# Side-chain chemistry at a nanobody interface with a DUF1653 protein

A surface that mixes charged side chains, aromatic rings and exposed backbone poses a difficult chemical problem: a binder must cover its nonpolar patches while replacing the hydrogen bonds that its polar groups otherwise make with water. The target here, a DUF1653 domain-containing protein from Adhaeribacter, presents such a surface across its strands, helices and loops. The binder is a 113-residue nanobody.

Target sequence, possibly one domain of the protein: MTLYNFNKGSHQERTILIGQHGTFLADRPGNQYRVCLYHMGEFYAEAYYQVKNNRLELVRGFKNQEFLEPYLDKIILPDIC

Starting nanobody sequence: QVQLQESGGGLVQPGGSLRLSCAASGTIGGGNLLGWYRQAPGKERELVASIDGEDSTNYAESVEGRFTISRDNVKNTLYLQMNSLKPEDTAMYYCRDIIENSWGQGTQVTVSS

Predicted starting complex, target first:
Amino acid sequence: MTLYNFNKGSHQERTILIGQHGTFLADRPGNQYRVCLYHMGEFYAEAYYQVKNNRLELVRGFKNQEFLEPYLDKIILPDIC
Amino acid sequence: QVQLQESGGGLVQPGGSLRLSCAASGTIGGGNLLGWYRQAPGKERELVASIDGEDSTNYAESVEGRFTISRDNVKNTLYLQMNSLKPEDTAMYYCRDIIENSWGQGTQVTVSS
């Protein structure tokens, strides 16, 4: 499964692919969304859920590791006293 | 600090087309996740389409196949091409930088015979 083919898919197709191939890594808040991060093998996917109704609104795939930075801080914060 | 300004709304007949533009005062390339939202009277604001720096697009089911989101990084402009317009597409349309949580002022689209 490649990033290119993932990003060509519809919202429904991307959601199915996350269920079939994705491994949940972390979540974060994101401006009225809960954002869930998945490892997809050669790339990552984010699913954006509206906080107030938990409706999935958008899904995107990416390879750029800069987009992982918000999730690293989340892990560090819970373990520090 | 991205400031957003929409234009291109108006009155159009069913089956017609409009192209909305959203001018940004800052850089919209790279890692930004940009979207068009709409709000019809008495309804909640909903995402219509989004595009990110890797050109990953998302569309609401109600507009898929009819609307196309795009961007021009040279002009710092986000577009929404709306084809085959229906009366239910009547709403105030807003552009948004989803990462920075910045909104434009909105542009009215009215589809009426």

Structures and outcomes alike are computed, with no laboratory measurement behind them. Numbering is sequential along each chain and follows no antibody scheme. Each mutant is made from and compared with the baseline, the best design so far.

At the start, the nanobody's Asp52 and Glu44 form salt bridges with target Arg60 and Lys52, respectively. Its Leu33 and Leu47 lie against target Leu58, and its CDR3 loop hydrogen-bonds to target Asn31.

## G31V, E54D and N58Y

The G31V/E54D/N58Y mutant is flagged as probably much tighter than the baseline. In CDR2, Asn58 touches target Leu58 and bonds to the backbone of target Val59. The larger Tyr58 spreads across the target's His11, Arg14, Glu57, Leu58 and Val59, hydrogen-bonding to His11 and the Glu57 backbone. In CDR1, Val31 adds packing against target Glu66 and Phe67, while the shorter Asp54 in CDR2 gives up contact with target Phe62. Broader surface coverage plausibly explains the gain, although no substitution is isolated. All three enter the baseline.

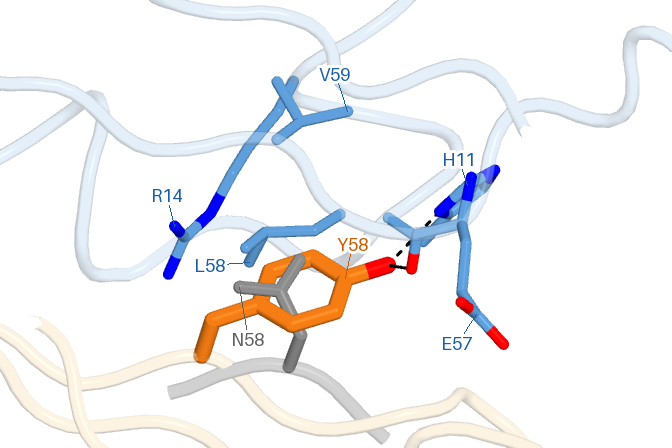
N58Y beside target His11, Arg14, Glu57, Leu58 and Val59, with the old side chain gray, the new one orange and target residues blue. These views use one predicted model apiece and draw its polar contacts as dashes; only those that persist from model to model count as bonds in the text.

## V31L, L33I and Y58S

The predicted binding call for V31L, L33I and Y58S is a large loss. No reliable complex emerges, so the new contacts are unknown. Serine removes the broad ring at binder position 58, and isoleucine reshapes a CDR1 side chain that rests on target Tyr48 and Arg60. Either change, or the longer Leu31, could be responsible.

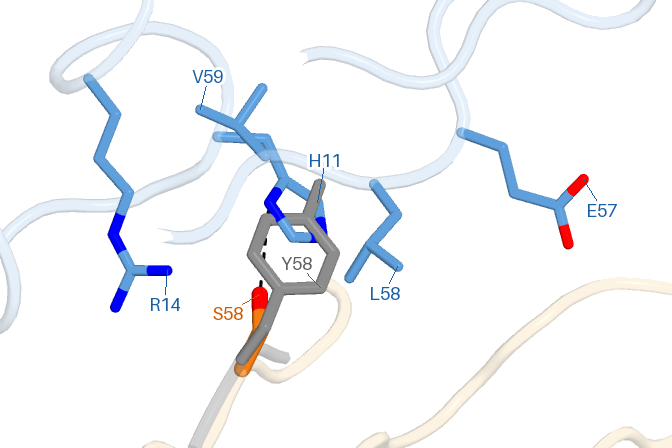
Y58S with target His11, Arg14, Glu57, Leu58 and Val59.

## N32I and N101G

With N32I and N101G, the modelled grip on the target tightens. The contacts do not explain why. Ile32 in CDR1 only grazes target Phe67, as the asparagine does, while Gly101 in CDR3 surrenders packing against target Asn31. The binder's Ser56 also loses its hydrogen bond to target Asn7. Both substitutions are carried forward.

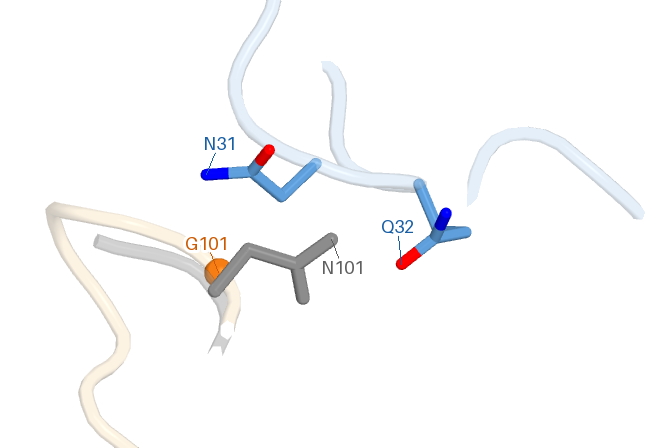
N101G with target Asn31 and Gln32.

## G53S and E100S

Given G53S and E100S, the mutant is expected to fall far short of the baseline in binding. Neither position, in CDR2 and CDR3 respectively, makes much contact before or after. However, the binder's Tyr58 loses its hydrogen bond to target His11 and its packing on target Arg14 and Val59, even as Ser56 regains target Asn7. The damage may therefore be indirect, through a shift of CDR2.

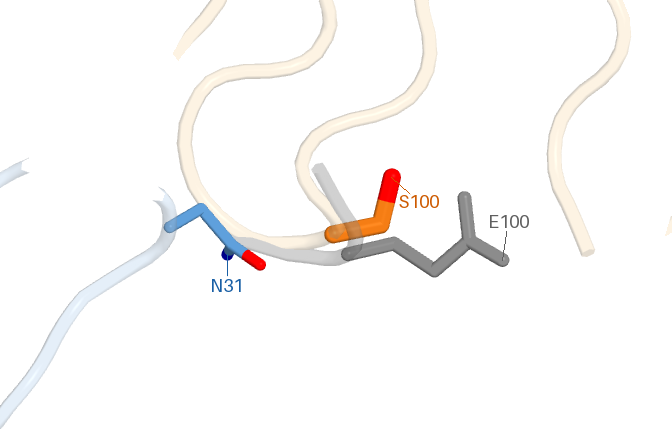
E100S with target Asn31.

## L33F and D52H

The predicted grip of the L33F/D52H mutant is much looser than before, and its pose is uncertain. Baseline Asp52, in CDR2, pairs with target Arg60 and lies against target Phe67. Histidine cannot supply that negative charge, and phenylalanine at binder position 33 may crowd the same arginine.

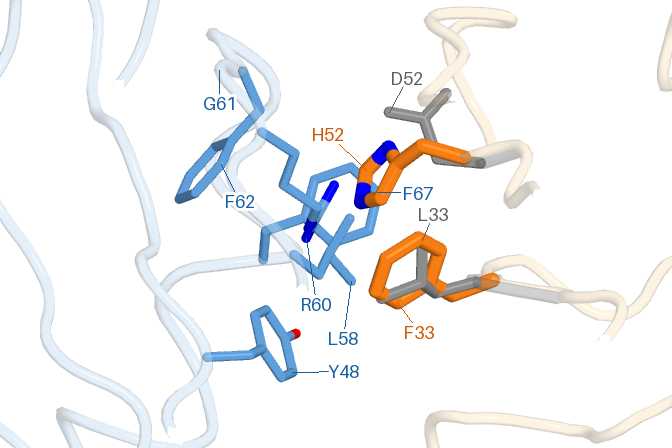
L33F and D52H, laid onto the earlier design's pose, with target Tyr48, Leu58, Arg60, Gly61, Phe62 and Phe67.

## D54G and Y58T

The D54G/Y58T mutant is flagged as probably looser than the baseline. Binder Asp54 has little contact to lose. Thr58 reaches only target Leu58 and Arg60, abandoning the tyrosine's hydrogen bonds and its coverage of target His11 and Arg14. That retreat is a plausible cause, and new contacts from binder Ser56 to target Asn7 and binder Glu64 to target Ser10 apparently do not compensate.

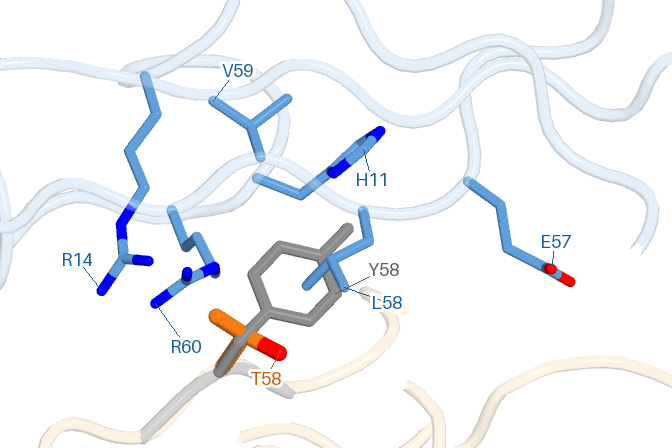
Y58T with target His11, Arg14, Glu57, Leu58, Val59 and Arg60.

## S50M and T57I

For S50M and T57I, the computed binding call is a large loss, with no dependable pose. In CDR2, Ser50 sits at the edge of target Leu58, where methionine may not fit. Binder Thr57 bonds to target Arg14 through its backbone, which isoleucine could also do, so that contact offers no simple explanation.

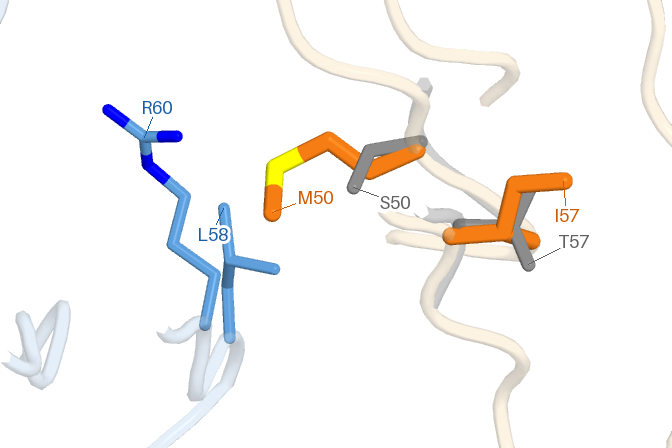
S50M and T57I, laid onto the earlier design's pose, with target Leu58 and Arg60.

## V31P, T57Y and Y58G

With V31P, T57Y and Y58G, the predicted grip neither tightens nor loosens appreciably. Pro31 still rests on target Glu66 and Phe67, and Tyr57 keeps the backbone bond to target Arg14, but Gly58 forfeits nearly all the ring's contacts. Elsewhere, binder Ser56, Glu64 and Ile99 engage target Asn7, Ser10 and Phe67, respectively, perhaps offsetting the loss. Tyr58 is thus dispensable in at least one context. The baseline stands.

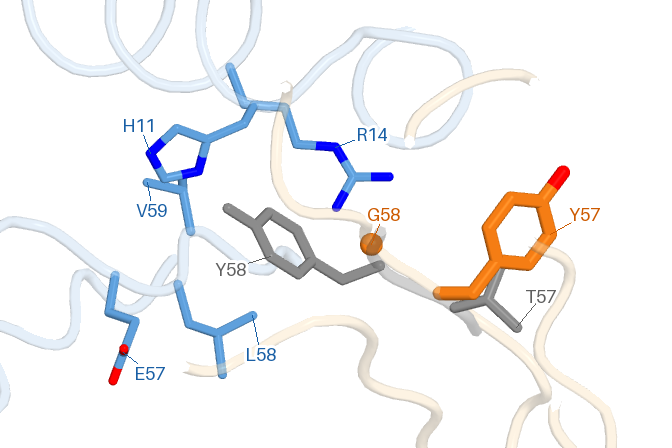
Y58G and T57Y with target His11, Arg14, Glu57, Leu58 and Val59.

## I98V and E100R

Given I98V and E100R, the mutant is expected to bind far less well than the baseline, and it cannot be placed reliably. Valine could retain the backbone bond from binder position 98 to target Asn31, and binder Glu100 scarcely meets the target. Shortening one side chain and reversing the other's charge may disturb CDR3, but the contacts leave the cause open.

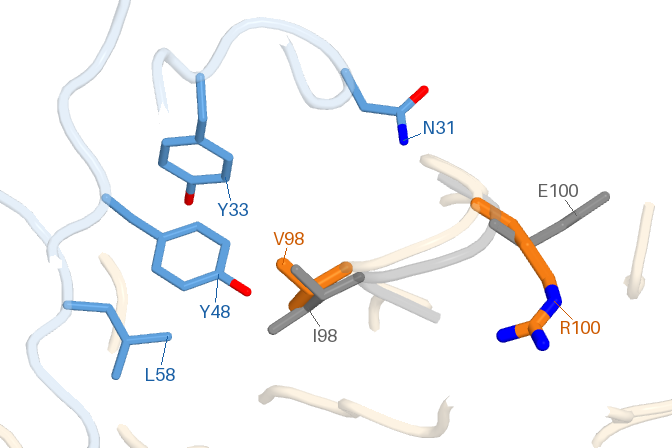
I98V and E100R with target Asn31, Tyr33, Tyr48 and Leu58.

## Y58F, I99L and E100R

The modelled grip of the Y58F/I99L/E100R mutant is looser than before. Phe58 preserves the ring's packing but, lacking a hydroxyl, no longer bonds to target His11 or the Glu57 backbone. Leu99 adds contact with target Phe67, and Arg100 stays peripheral. Binder Leu33 also leaves target Tyr48, and binder Arg96 loses a bond to target Gln32. The missing hydrogen bonds may matter, though the charge reversal could also contribute.

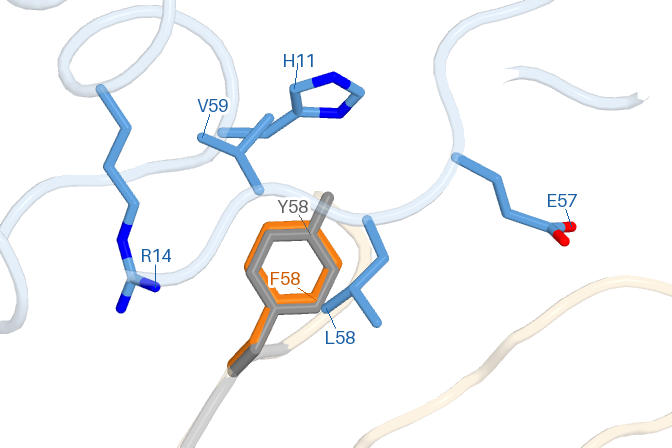
Y58F with target His11, Arg14, Glu57, Leu58 and Val59.

## D52T and S56Y

The D52T/S56Y mutant is flagged as probably much looser than the baseline, and no convincing complex forms in the model. Neutral threonine cannot maintain the salt bridge to target Arg60, while tyrosine puts a large ring in CDR2 where a small serine skims target Asn7. Lost charge pairing and crowding are both possible causes.

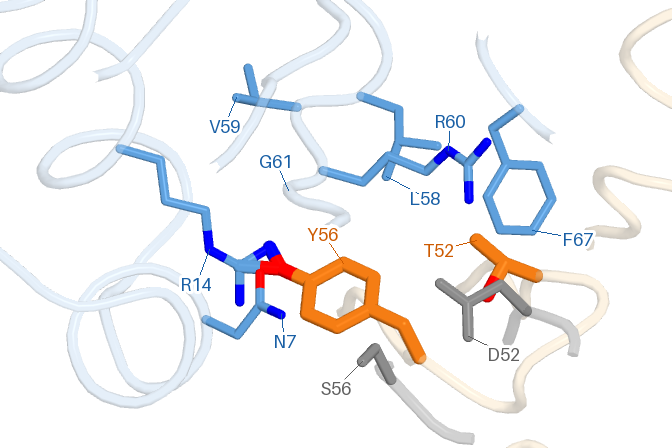
S56Y and D52T, laid onto the earlier design's pose, with target Asn7, Arg14, Leu58, Val59, Arg60, Gly61 and Phe67.

## L33Y, I98N and E100H

The predicted binding call for L33Y, I98N and E100H is a large loss, without a trustworthy pose. An aromatic ring again replaces the leucine beside target Tyr48 and Arg60, while CDR3 loses both a hydrophobic side chain and a negative charge near target Asn31. These effects cannot be separated.

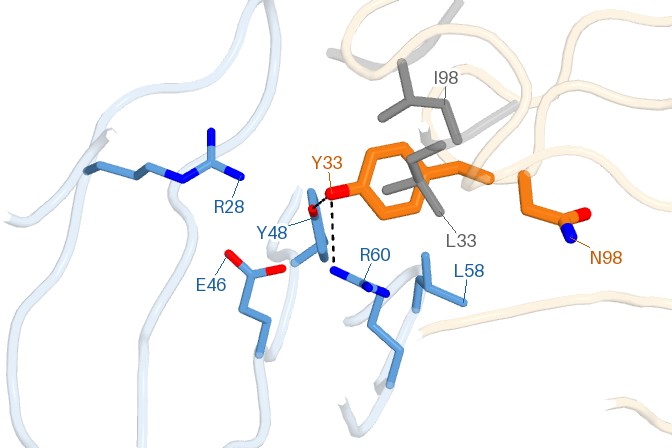
L33Y and I98N with target Arg28, Glu46, Tyr48, Leu58 and Arg60.

## I32A and R96Y

With I32A and R96Y, the computed grip stays about the same. Ala32 remains marginal to target Phe67. In CDR3, Tyr96 loses the arginine's bond to the backbone of target Asn31, but bonds to and packs against target Gln32, and binder Ile98 gains contact with target Tyr48. The exchange appears even, suggesting that binder position 96 needs no positive charge. Neither substitution is retained.

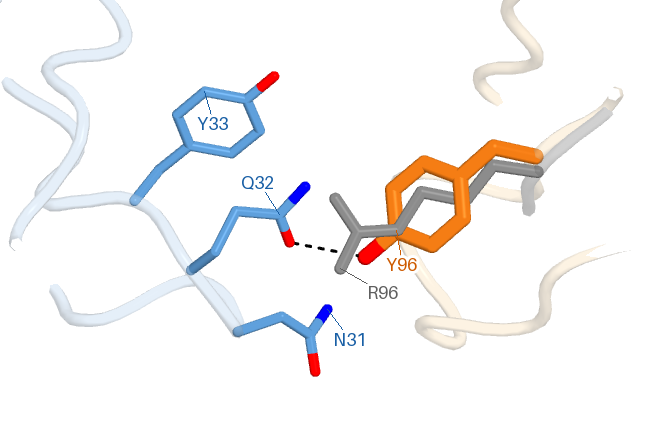
R96Y with target Asn31, Gln32 and Tyr33.

## S56N and I99L

Given S56N and I99L, the mutant is expected to surpass the baseline in binding. The longer amide of Asn56 hydrogen-bonds to target Asn7, which the baseline serine only brushes. Leu99 keeps the backbone bond to target Asn31 and adds nonpolar contact with target Phe67, although binder Leu33 leaves target Tyr48. Both additions plausibly help, but I99L also occurs in the weaker Y58F/I99L/E100R mutant and cannot be credited alone. The pair joins the baseline.

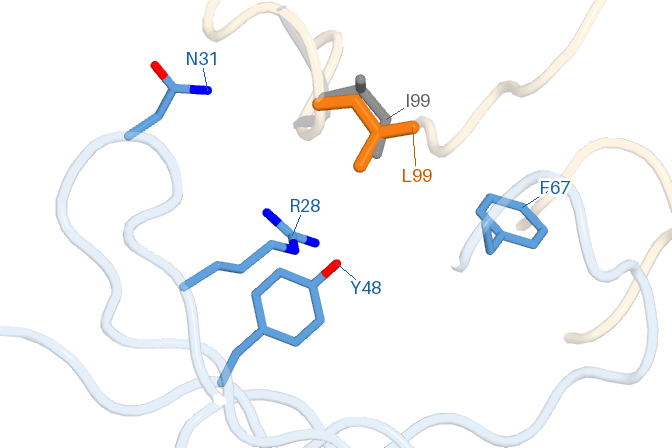
I99L with target Arg28, Asn31, Tyr48 and Phe67.

## D52Y and D54V

The predicted grip of the D52Y/D54V mutant is far looser than before, leaving its pose unresolved. CDR2 loses both carboxylates. Asp54 merely approaches target Asn64, so replacing the partner of target Arg60 with a bulky, neutral ring is the likelier cause.

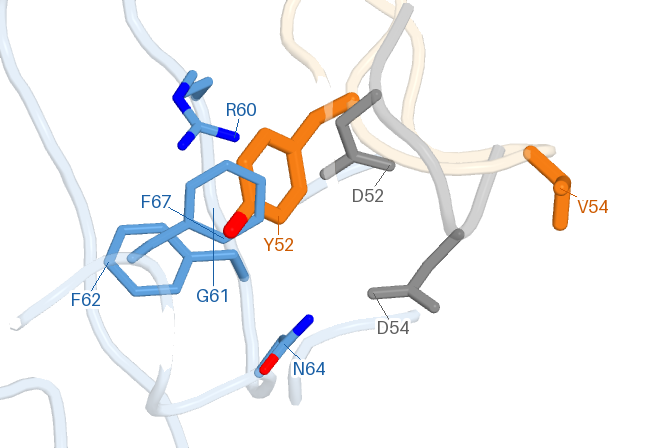
D52Y and D54V, laid onto the earlier design's pose, with target Arg60, Gly61, Phe62, Asn64 and Phe67.

## D52L, R96W and L99T

The D52L/R96W/L99T mutant is flagged as probably much looser than the baseline, with no reliable placement. Leucine resembles aspartate in shape but offers target Arg60 no charge. Tryptophan also replaces the side chain bonding to target Asn31 and Gln32, and threonine shortens the one reaching target Phe67, so several losses may combine.

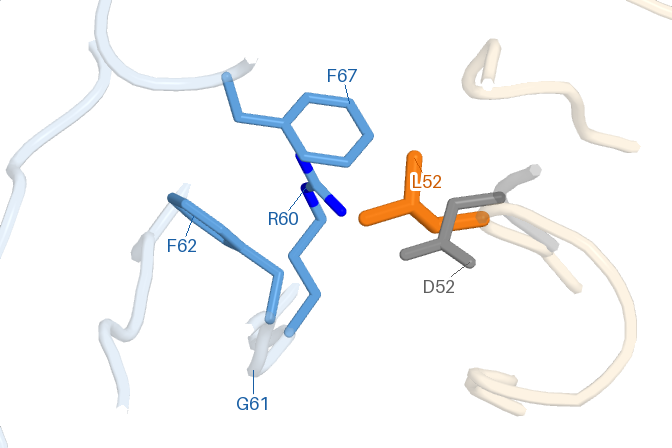
D52L, laid onto the earlier design's pose, with target Arg60, Gly61, Phe62 and Phe67.

## V31F, D52H and G101D

For V31F, D52H and G101D, the computed binding call is a large loss, and the pose remains undetermined. Histidine again removes the charge facing target Arg60. Phenylalanine adds bulk beside target Glu66 and Phe67, and aspartate adds charge near target Asn31, either of which could worsen the fit.

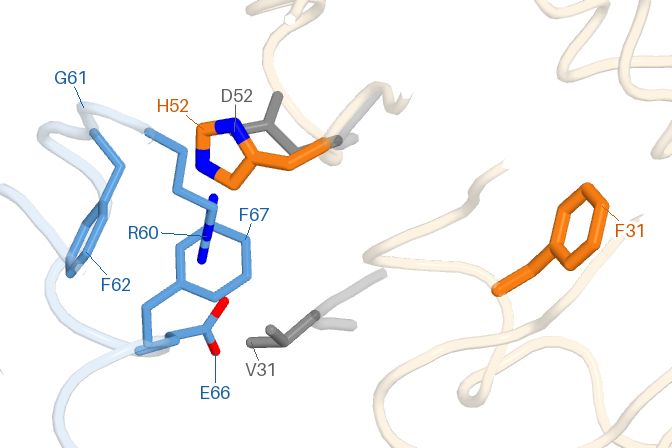
D52H and V31F, laid onto the earlier design's pose, with target Arg60, Gly61, Phe62, Glu66 and Phe67.

## The resulting design

The best design carries G31V, N32I, E54D, S56N, N58Y, I99L and N101G. Its interface is modelled with confidence, and it is predicted to bind much more tightly than the starting nanobody.

Final sequence: QVQLQESGGGLVQPGGSLRLSCAASGTIGGVILLGWYRQAPGKERELVASIDGDDNTYYAESVEGRFTISRDNVKNTLYLQMNSLKPEDTAMYYCRDILEGSWGQGTQVTVSS

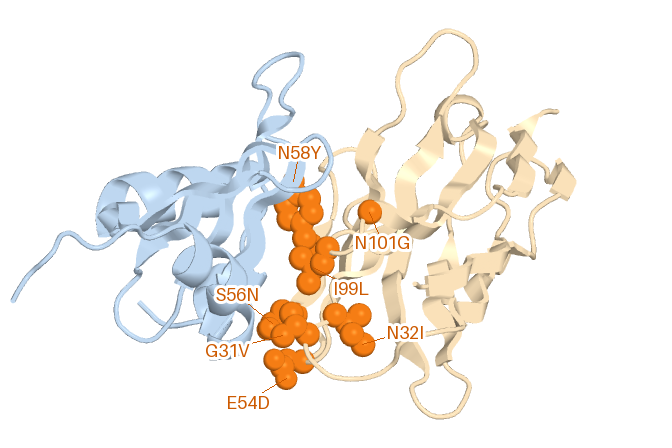
The final complex, with the target pale blue, the binder pale orange and side chains that differ from the start as orange spheres.

## What the target asks of a binder

The predictions most consistently favor aspartate at binder position 52, opposite target Arg60. Every mutant lacking it loses a reliable pose, although each carries other substitutions. At binder position 58 they favor tyrosine, which combines broad packing with hydrogen bonds to target His11 and the Glu57 backbone, though the glycine mutant shows that compensation is possible.

Around these positions, the models favor modest nonpolar side chains, Val31 and Leu99, against target Phe67, Leu33 against target Arg60, and a polar Asn56 facing target Asn7. Binder position 96 accepts arginine or tyrosine as a partner for target Gln32. The best design also keeps backbone bonds from binder Thr57 to target Arg14 and from binder Ile98 and Leu99 to target Asn31. Its framework residues Tyr37, Glu44 and Leu47 continue to meet target Tyr33, Lys52 and Leu58, respectively.

The predictions argue against neutralizing binder position 52 and, more tentatively, against aromatic bulk at 31, 33 or 56 and replacing Ile98 or Glu100. Because every mutant combines substitutions, these preferences remain inferences about individual residues.